Target, probable methionine-R-sulfoxide reductase B from Caenorhabditis elegans: MTTKKFRMEDVGLSKLKVEKNPKDVKQTEWKSVLPNEVYRVARESGTETPHTGGFNDHFEKGRYVCLCCGSELFNSDAKFWAGCGWPAFSESVGQDANIVRIVDRSHGMHRTEVRCKTCDAHLGHVFNDGPKETTGERYCINSVCMAFEKKD

Starting nanobody, numbered sequentially along the chain: EVQLVESGGGLVQPGRSLTLSCAASGFTDSNFVDGWYRQAPGKQRELVAAIEGDRTLYIDSVRGRFTISRDNAKNSIYLQMNSLRPEDTALYYCARGKWGMLTADTMDYWGQGTQVTVSS

The predicted pose of the binder on its target:
């Protein structure tokens, strides 16, 4: 089974009854507008089951935005077939213009969490084992954290 | 000179099958990905299926109906299309690119295309 491929109309912030700065949206408000699996992953830092995400095998031209707030995160030009079980990107839009990196050393491992800068949604992790022909980095991103906008 | 040449397109009724073939010639690279892409009138070219070594990938709308394969001895890539639907109507392209890059804009080489029309 694969999860839904979310579109721009699925962006959670656009479904709130009042305009708010995304950082001021309470977790209960996110829960009221996000599907349960999205909330668990993006707001509670869960991980989608590998090989189940709707964008895992998706290679259409367009952009990927934060499903919570709509911030642009990745372009399709950076997406590659990593085989890791999640959507993989070699770089983010604007060299992390809308992404925050958080180093996690709690398990003696070199893990780097990536979150949406605008709304603090958990997105996934970035690793240094990406293709050397590009950036050498691999952003491993949960499909349920993204919406896709098709282009041209 | 490198070349990709598709064949096997045609007009078929819904529910029928076709096999597309892509003959590759002149390539010297050993690490590549091959893909089938399709373009309906007025739409952008979209990935259908890809193969790199032993791994394969299919978009959701064709998974379970289409099978990509490669015969390295014949330098050929195939797309077996079963249970064809009118929405599969498109110009089908074979493409070759490097390591894992599957978005149409990132492919290095393209064939000229073969038309598949699914209509009653």
């Amino acid at each position: 089974m694969t999860t839904k491929k979310f579109r721009m109309e699925d962006v959670g912030l656009s479904k709130l009854k009042v305009e708010k700065n995304p950082k001021d949206v309470k977790q209960t408000e996110w829960k009221s507008v996000l599907p349960n699996e999205v909330y668990r992953v993006a707001r509670e830092s869960g991980t989608e089951t590998p090989h189940t995400g709707g964008f895992n095998d998706h290679f259409e031209k367009g952009r990927y935005v934060c499903l919570c707030c709509g911030s642009e995160l990745f372009n399709s030009d950076a997406k590659f077939w990593a085989g890791c079980g999640w959507p993989a990107f070699s770089e983010s839009v604007g060299q992390d213009a809308n992404i925050v990196r958080i180093v996690d050393r709690s398990h003696g491992m070199h893990r780097t969490e990536v979150r949406c800068k605008t709304c603090d949604a958990h997105l996934g992790h970035v690793f240094n084992d990406g293709p050397k022909e590009t950036t050498g980095e691999r952003y491993c991103i949960n499909s349920v954290c993204m919406a896709f906008e098709k282009k041209d | 000179e490198v070349q990709l040449v598709e064949s096997g397109g045609g007009l078929v009724q819904p529910g029928r099958s076709l096999t597309l073939s892509c003959a590759a010639s002149g390539f010297t690279d050993s690490n590549f990905v091959d893909g089938w892409y399709r373009q309906a009138p007025g739409k952008q070219r979209e990935l259908v299926a890809a193969i790199e070594g032993d791994r394969t990938l299919y978009i959701d709308s064709v998974r379970g109906r289409f099978t990509i394969s490669r015969d390295n001895a014949k330098n050929s890539i195939y797309l077996q299309m079963n249970s064809l639907r009118p929405e599969d109507t498109a110009l089908y392209y074979c493409a070759r690119g490097k390591w894992g890059m599957l978005t149409a804009d990132t492919m290095d080489y393209w064939g000229q295309g073969t038309q598949v029309t699914v209509s009653s």

All structures and outcomes here come from computational prediction, not from experiment.

## Variant 1: position 57

The binder's Leu57, in CDR2, rests against target Asp57, Phe59 and Trp81. Is weaker binding predicted with asparagine in place of Leu57?

Result: Yes, far weaker binding is predicted, and the starting design remains the incumbent. No reliable pose emerges, but a polar amide probably suits the two aromatic rings less well than leucine does.

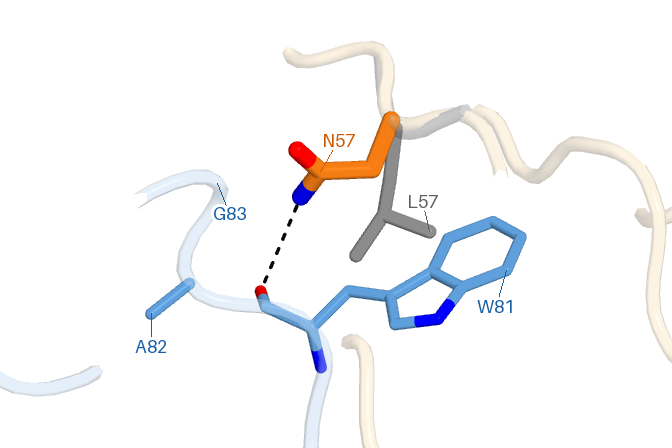
Asparagine (orange) in place of Leu57 (gray), with target Trp81, Ala82 and Gly83 (blue) and the old binder overlaid on the new pose. Throughout, dashed lines are the polar contacts of just the one model drawn; only those that persist from model to model count as bonds in the text.

## Variant 2: position 103

In the binder's CDR3, Thr103 touches target Lys61 and hydrogen-bonds to the backbone of target Ser76. Does leucine in place of Thr103 lose or gain predicted affinity?

Result: It gains predicted affinity and becomes the incumbent. Leu103 contacts target Phe59, Glu60 and Ser76. Its larger nonpolar surface may outweigh the lost hydrogen bond and the contacts that binder Gln44, Trp99 and Met101 give up.

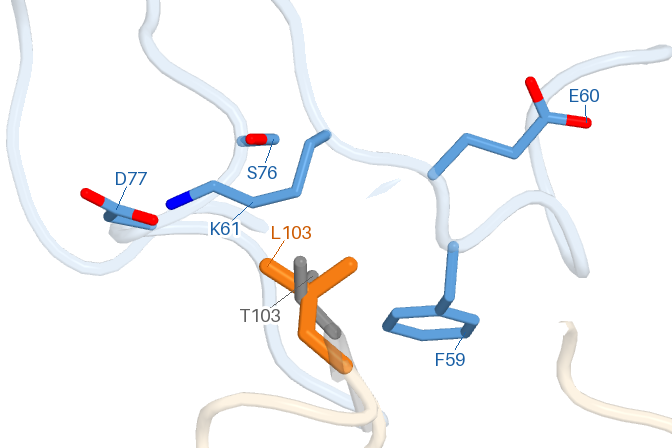
Leucine in place of Thr103, with target Phe59, Glu60, Lys61, Ser76 and Asp77.

## Variant 3: position 30

The binder's Ser30, in CDR1, has no consistent contact with the target. If we put threonine in place of Ser30, do we lose modelled affinity?

Result: Yes, modelled affinity falls, and the incumbent stays. Thr30 makes no consistent contact either, so the contacts do not explain the loss.

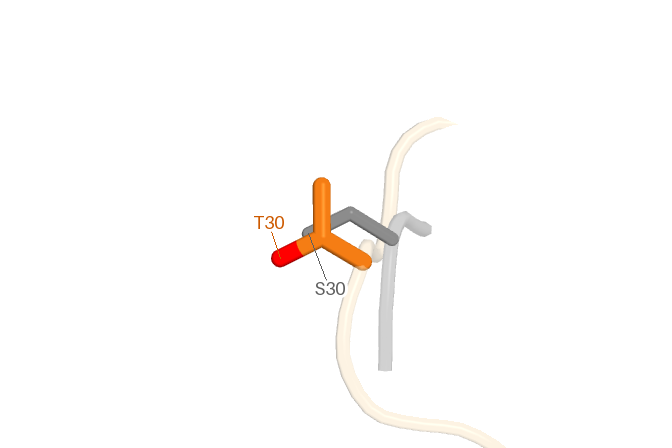
Threonine in place of Ser30, with no target residue near enough to show.

## Variant 4: position 58

The binder's Tyr58, in CDR2, only grazes target Asp57. Does aspartate in place of Tyr58 bring about stronger predicted binding?

Result: No, predicted binding roughly matches that of the incumbent, which is kept. Asp58 grazes the same residue, while binder Gln44 gains a hydrogen bond to target Asp152 and binder Leu103 reaches target Lys61. Position 58 seems too peripheral to matter much.

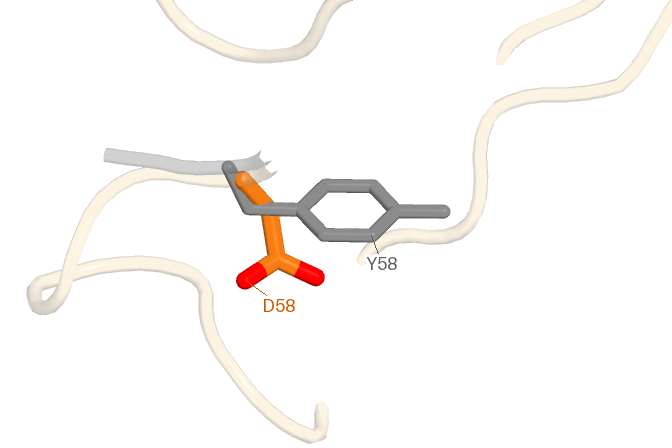
Aspartate in place of Tyr58, with no target residue close enough to draw.

## Variant 5: positions 55, 56 and 100

Three binder residues meet target Trp81. In CDR2, Arg55 lies against it and hydrogen-bonds to its backbone, and Thr56 brushes it. In CDR3, Gly100 makes a backbone-to-backbone hydrogen bond with it. Is the binder predicted to improve with tyrosine in place of Arg55, valine in place of Thr56 and isoleucine in place of Gly100?

Result: It appears not; predicted binding worsens greatly, and the incumbent stands. The variant has no dependable pose. Disrupted hydrogen bonding to Trp81 is a plausible cause, but this variant alone cannot apportion the blame.

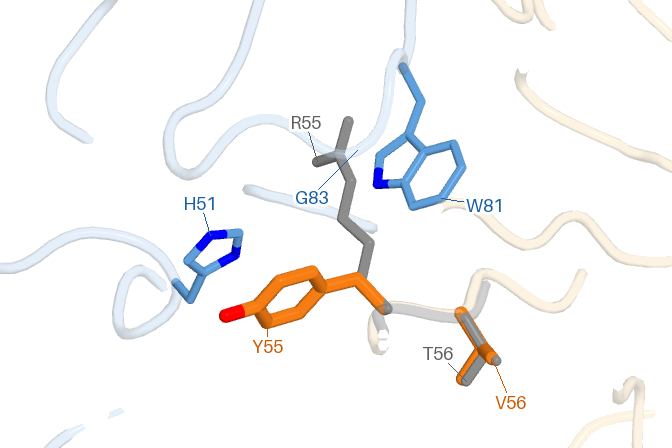
Tyrosine in place of Arg55 and valine in place of Thr56, with target His51, Trp81 and Gly83 and the old binder overlaid on the new pose.

## Variant 6: position 101

The incumbent's Met101, in CDR3, only skims target Asp77, Lys79 and Phe80. Evaluate tryptophan in place of Met101: is the predicted binder better, worse or equivalent?

Result: It is predicted to be better and becomes the incumbent. Trp101 settles against target Ala78, Lys79, Phe80, Pro131 and Thr134 and hydrogen-bonds to target Glu133. The broad indole ring probably covers surface that methionine leaves unused, while also supplying a hydrogen-bond donor.

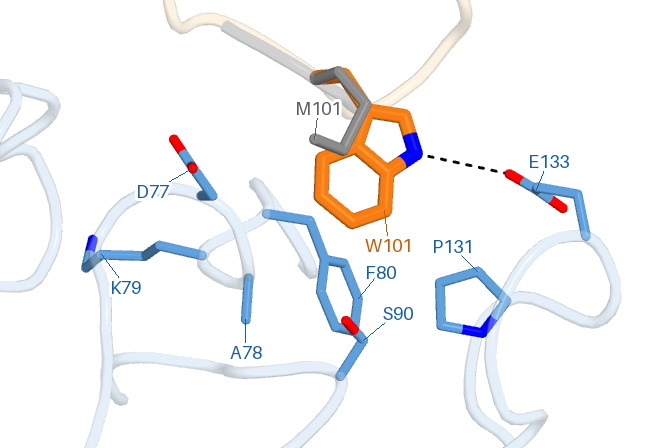
Tryptophan in place of Met101, with target Asp77, Ala78, Lys79, Phe80, Ser90, Pro131 and Glu133.

## Variant 7: position 52

The binder's Glu52, in CDR2, leans on target Trp81. Is weaker binding expected with glutamine in place of Glu52?

Result: No, comparable binding is expected, and Glu52 stays. Gln52 keeps the contact and adds a hydrogen bond to the Trp81 backbone, but binder Arg55 loses its own bond to that backbone while gaining contact with target Gly83. The exchange may simply cancel out.

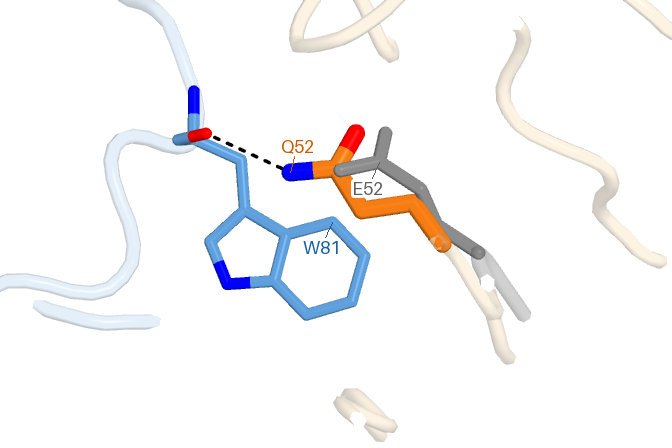
Glutamine in place of Glu52, with target Trp81.

## Variant 8: position 103

The incumbent's Leu103, in CDR3, contacts target Phe59, Glu60 and Ser76. Is valine in place of Leu103 expected to lose or gain affinity?

Result: It is expected to lose affinity, so the incumbent is unchanged. Val103 keeps Phe59 and Ser76 but misses Glu60. Binder Gln44 gains target Lys61, but binder Val33 loses target Trp81, and binder Asp105 nears the like-charged target Asp77. Valine's shorter reach probably fills this site less well.

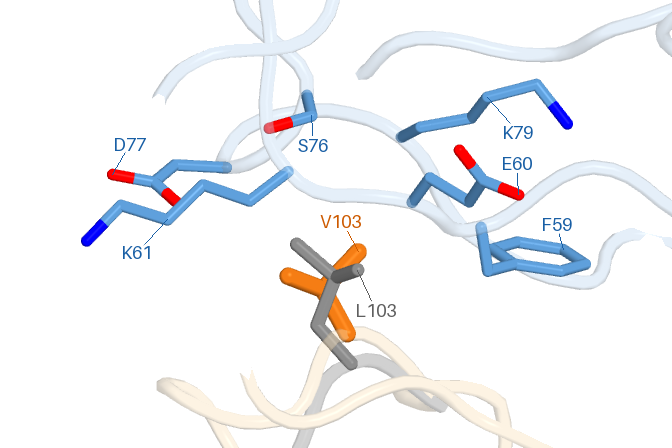
Valine in place of Leu103, with target Phe59, Glu60, Lys61, Ser76, Asp77 and Lys79.

## Variant 9: position 100

The backbone of binder Gly100, in CDR3, hydrogen-bonds to that of target Trp81. If we put valine in place of Gly100, do we lose computed affinity?

Result: Yes, computed affinity falls sharply, and Gly100 is retained. Val100 keeps the bond and presses against Trp81, but the pose shifts. Binder Leu47 leaves target Phe59, and binder Asp60 loses its salt bridge to target Lys5 and approaches target Glu60. Binder Arg55 trades its Trp81 hydrogen bond for contact with target His51 and a salt bridge to target Asp57. The original pose seems to lack room for a branched side chain here, which would also fit the isoleucine in variant 5.

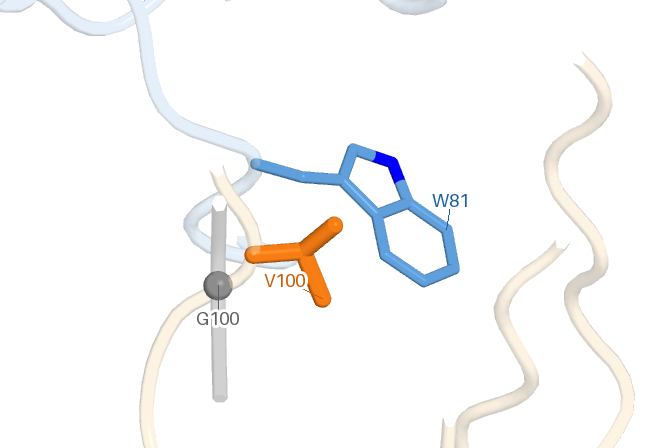
Valine in place of Gly100, with target Trp81.

## Variant 10: position 55

The binder's Arg55, in CDR2, lies along target Trp81 and hydrogen-bonds to its backbone. Does histidine in place of Arg55 bring about stronger modelled binding?

Result: No, modelled binding weakens greatly, and Arg55 stays. His55 touches Trp81 without the hydrogen bond. Binder Glu52 also loses Trp81, and binder Trp101 loses target Thr134. Arginine's long, flexible chain probably places a donor where a ring cannot, consistent with the tyrosine in variant 5.

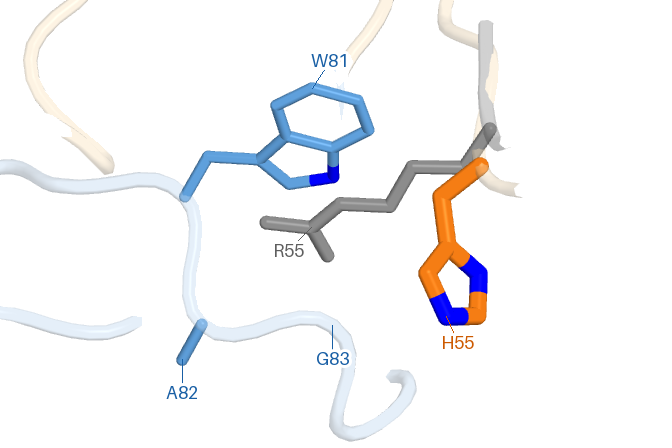
Histidine in place of Arg55, with target Trp81, Ala82 and Gly83.

## Variant 11: position 102

The binder's Leu102, in CDR3, nestles against target Phe59 and Trp81. Is the binder predicted to improve with methionine in place of Leu102?

Result: It appears not; predicted binding is far worse, and the incumbent holds. There is no trustworthy pose to inspect. Since both side chains are nonpolar, leucine's branched shape may be what these rings require.

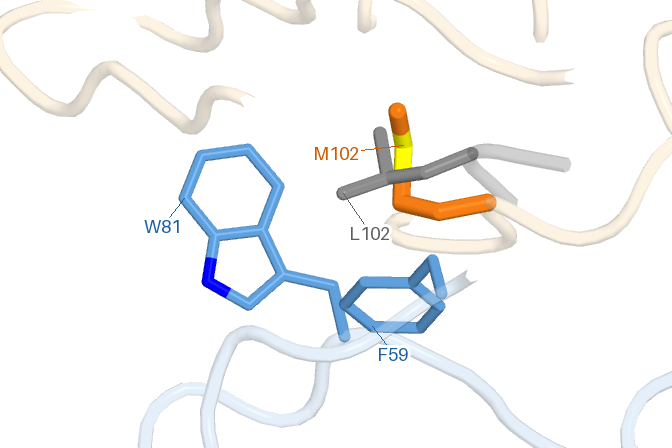
Methionine in place of Leu102, with target Phe59 and Trp81.

## Variant 12: positions 101, 103 and 108

In the binder's CDR3, Trp101 covers target Ala78, Lys79, Phe80, Pro131 and Thr134 and hydrogen-bonds to target Glu133. Binder Leu103 meets target Phe59, Glu60 and Ser76, while binder Asp108 has no lasting target contact. Evaluate lysine in place of Trp101, threonine in place of Leu103 and glutamine in place of Asp108: is the prediction better, worse or equivalent?

Result: A better binder is predicted, and all three replacements carry forward. Lys101 touches target Ala78 and Phe80 and hydrogen-bonds to the backbone of target Asp77. Thr103 recovers target Lys61 and its bond to the Ser76 backbone, while Gln108 still lacks lasting contact. Binder Trp99 gains target Glu133 and Thr134, and binder Gln44 gains target Lys150.

A more positive loop may suit the acidic target residues nearby, but no single replacement can be credited. Threonine trails leucine in variant 2, so it may depend on its new neighbours or be a cost they outweigh.

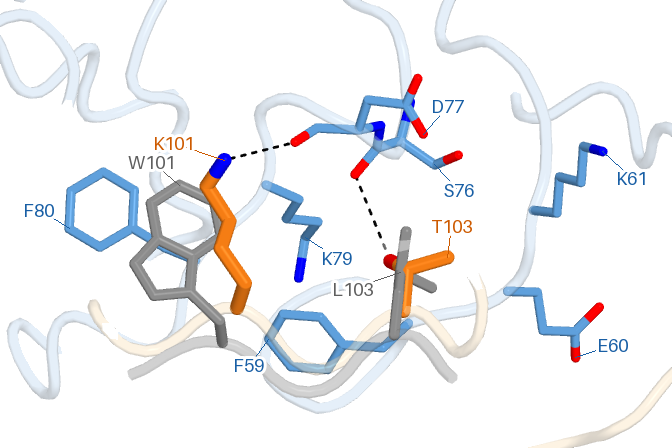
Lysine in place of Trp101 and threonine in place of Leu103, with target Phe59, Glu60, Lys61, Ser76, Asp77, Lys79 and Phe80.

## Variant 13: position 33

The binder's Val33, in CDR1, sits against target Trp81. Is weaker binding predicted with isoleucine in place of Val33?

Result: No, similar binding is predicted, and Val33 stays. Ile33 only brushes Trp81, binder Ala50 loses that residue, and binder Leu57 loses target Phe59. Binder Glu46 is no longer close to target Glu60, so reduced repulsion may offset the looser packing.

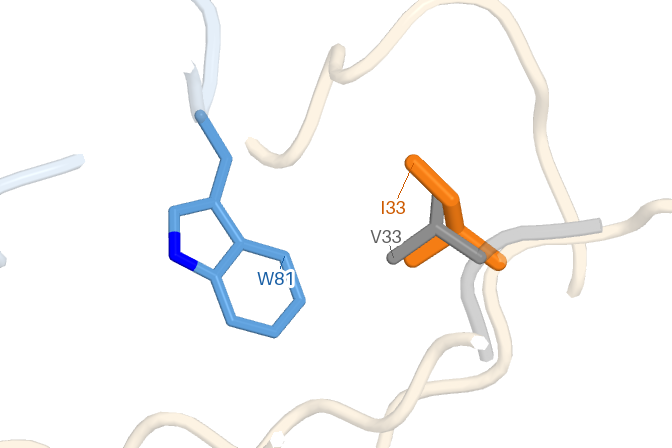
Isoleucine in place of Val33, with target Trp81.

## Variant 14: position 56

The binder's Thr56, in CDR2, makes only glancing contact with target Trp81. Does tryptophan in place of Thr56 lose or gain predicted affinity?

Result: Neither gain nor loss is predicted, and the incumbent remains. Trp56 hardly meets Trp81 either, so its bulk probably lies outside the interface. Binder Gln44 loses target Lys150 and binder Leu57 loses target Phe59, perhaps balanced by binder Glu46 parting from target Glu60.

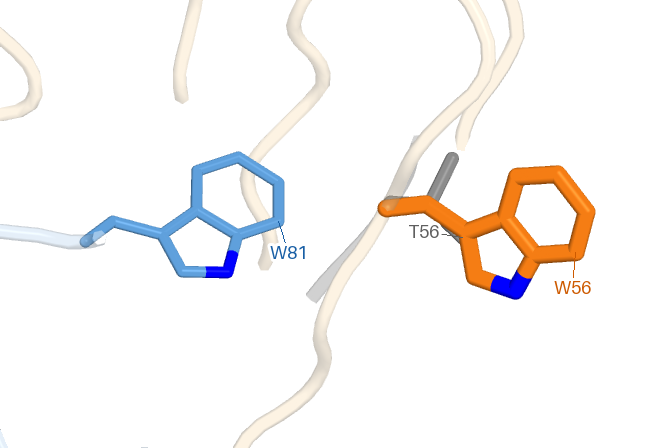
Tryptophan in place of Thr56, with target Trp81.

## What the predictions favor

The best design is variant 12, predicted to bind far better than the start. Its net changes are lysine in place of Met101 and glutamine in place of Asp108.

Final sequence: EVQLVESGGGLVQPGRSLTLSCAASGFTDSNFVDGWYRQAPGKQRELVAAIEGDRTLYIDSVRGRFTISRDNAKNSIYLQMNSLRPEDTALYYCARGKWGKLTADTMQYWGQGTQVTVSS

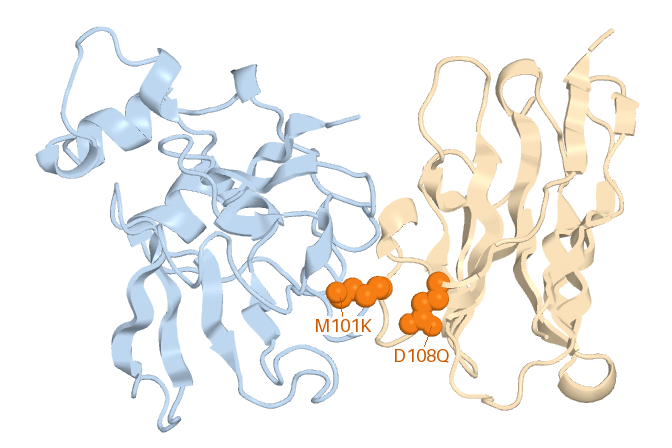
The whole final complex, with the target pale blue, the binder pale orange and the side chains that differ from the start as orange spheres.

The predictions favor a binder built around target Phe59 and Trp81. Leucines at binder positions 57 and 102 contact both aromatic residues, while the long Arg55 and the minimal Gly100 hydrogen-bond to the Trp81 backbone. Framework Asp60 and Arg63 add salt bridges to target Lys5 and Asp57, respectively, though no variant tests them directly.

The predicted gains come from CDR3. Binder position 101 favors a side chain that both packs against target Ala78 and Phe80 and donates a hydrogen bond, as tryptophan does, and lysine within its combination. At binder position 103, leucine beats threonine and valine in single comparisons, although the best design carries threonine.

The single replacements tried at binder positions 33, 52, 56 and 58 make little predicted difference. Those to avoid are asparagine at 57, histidine at 55, a branched side chain at 100, methionine at 102 and, less severely, valine at 103 and threonine at 30.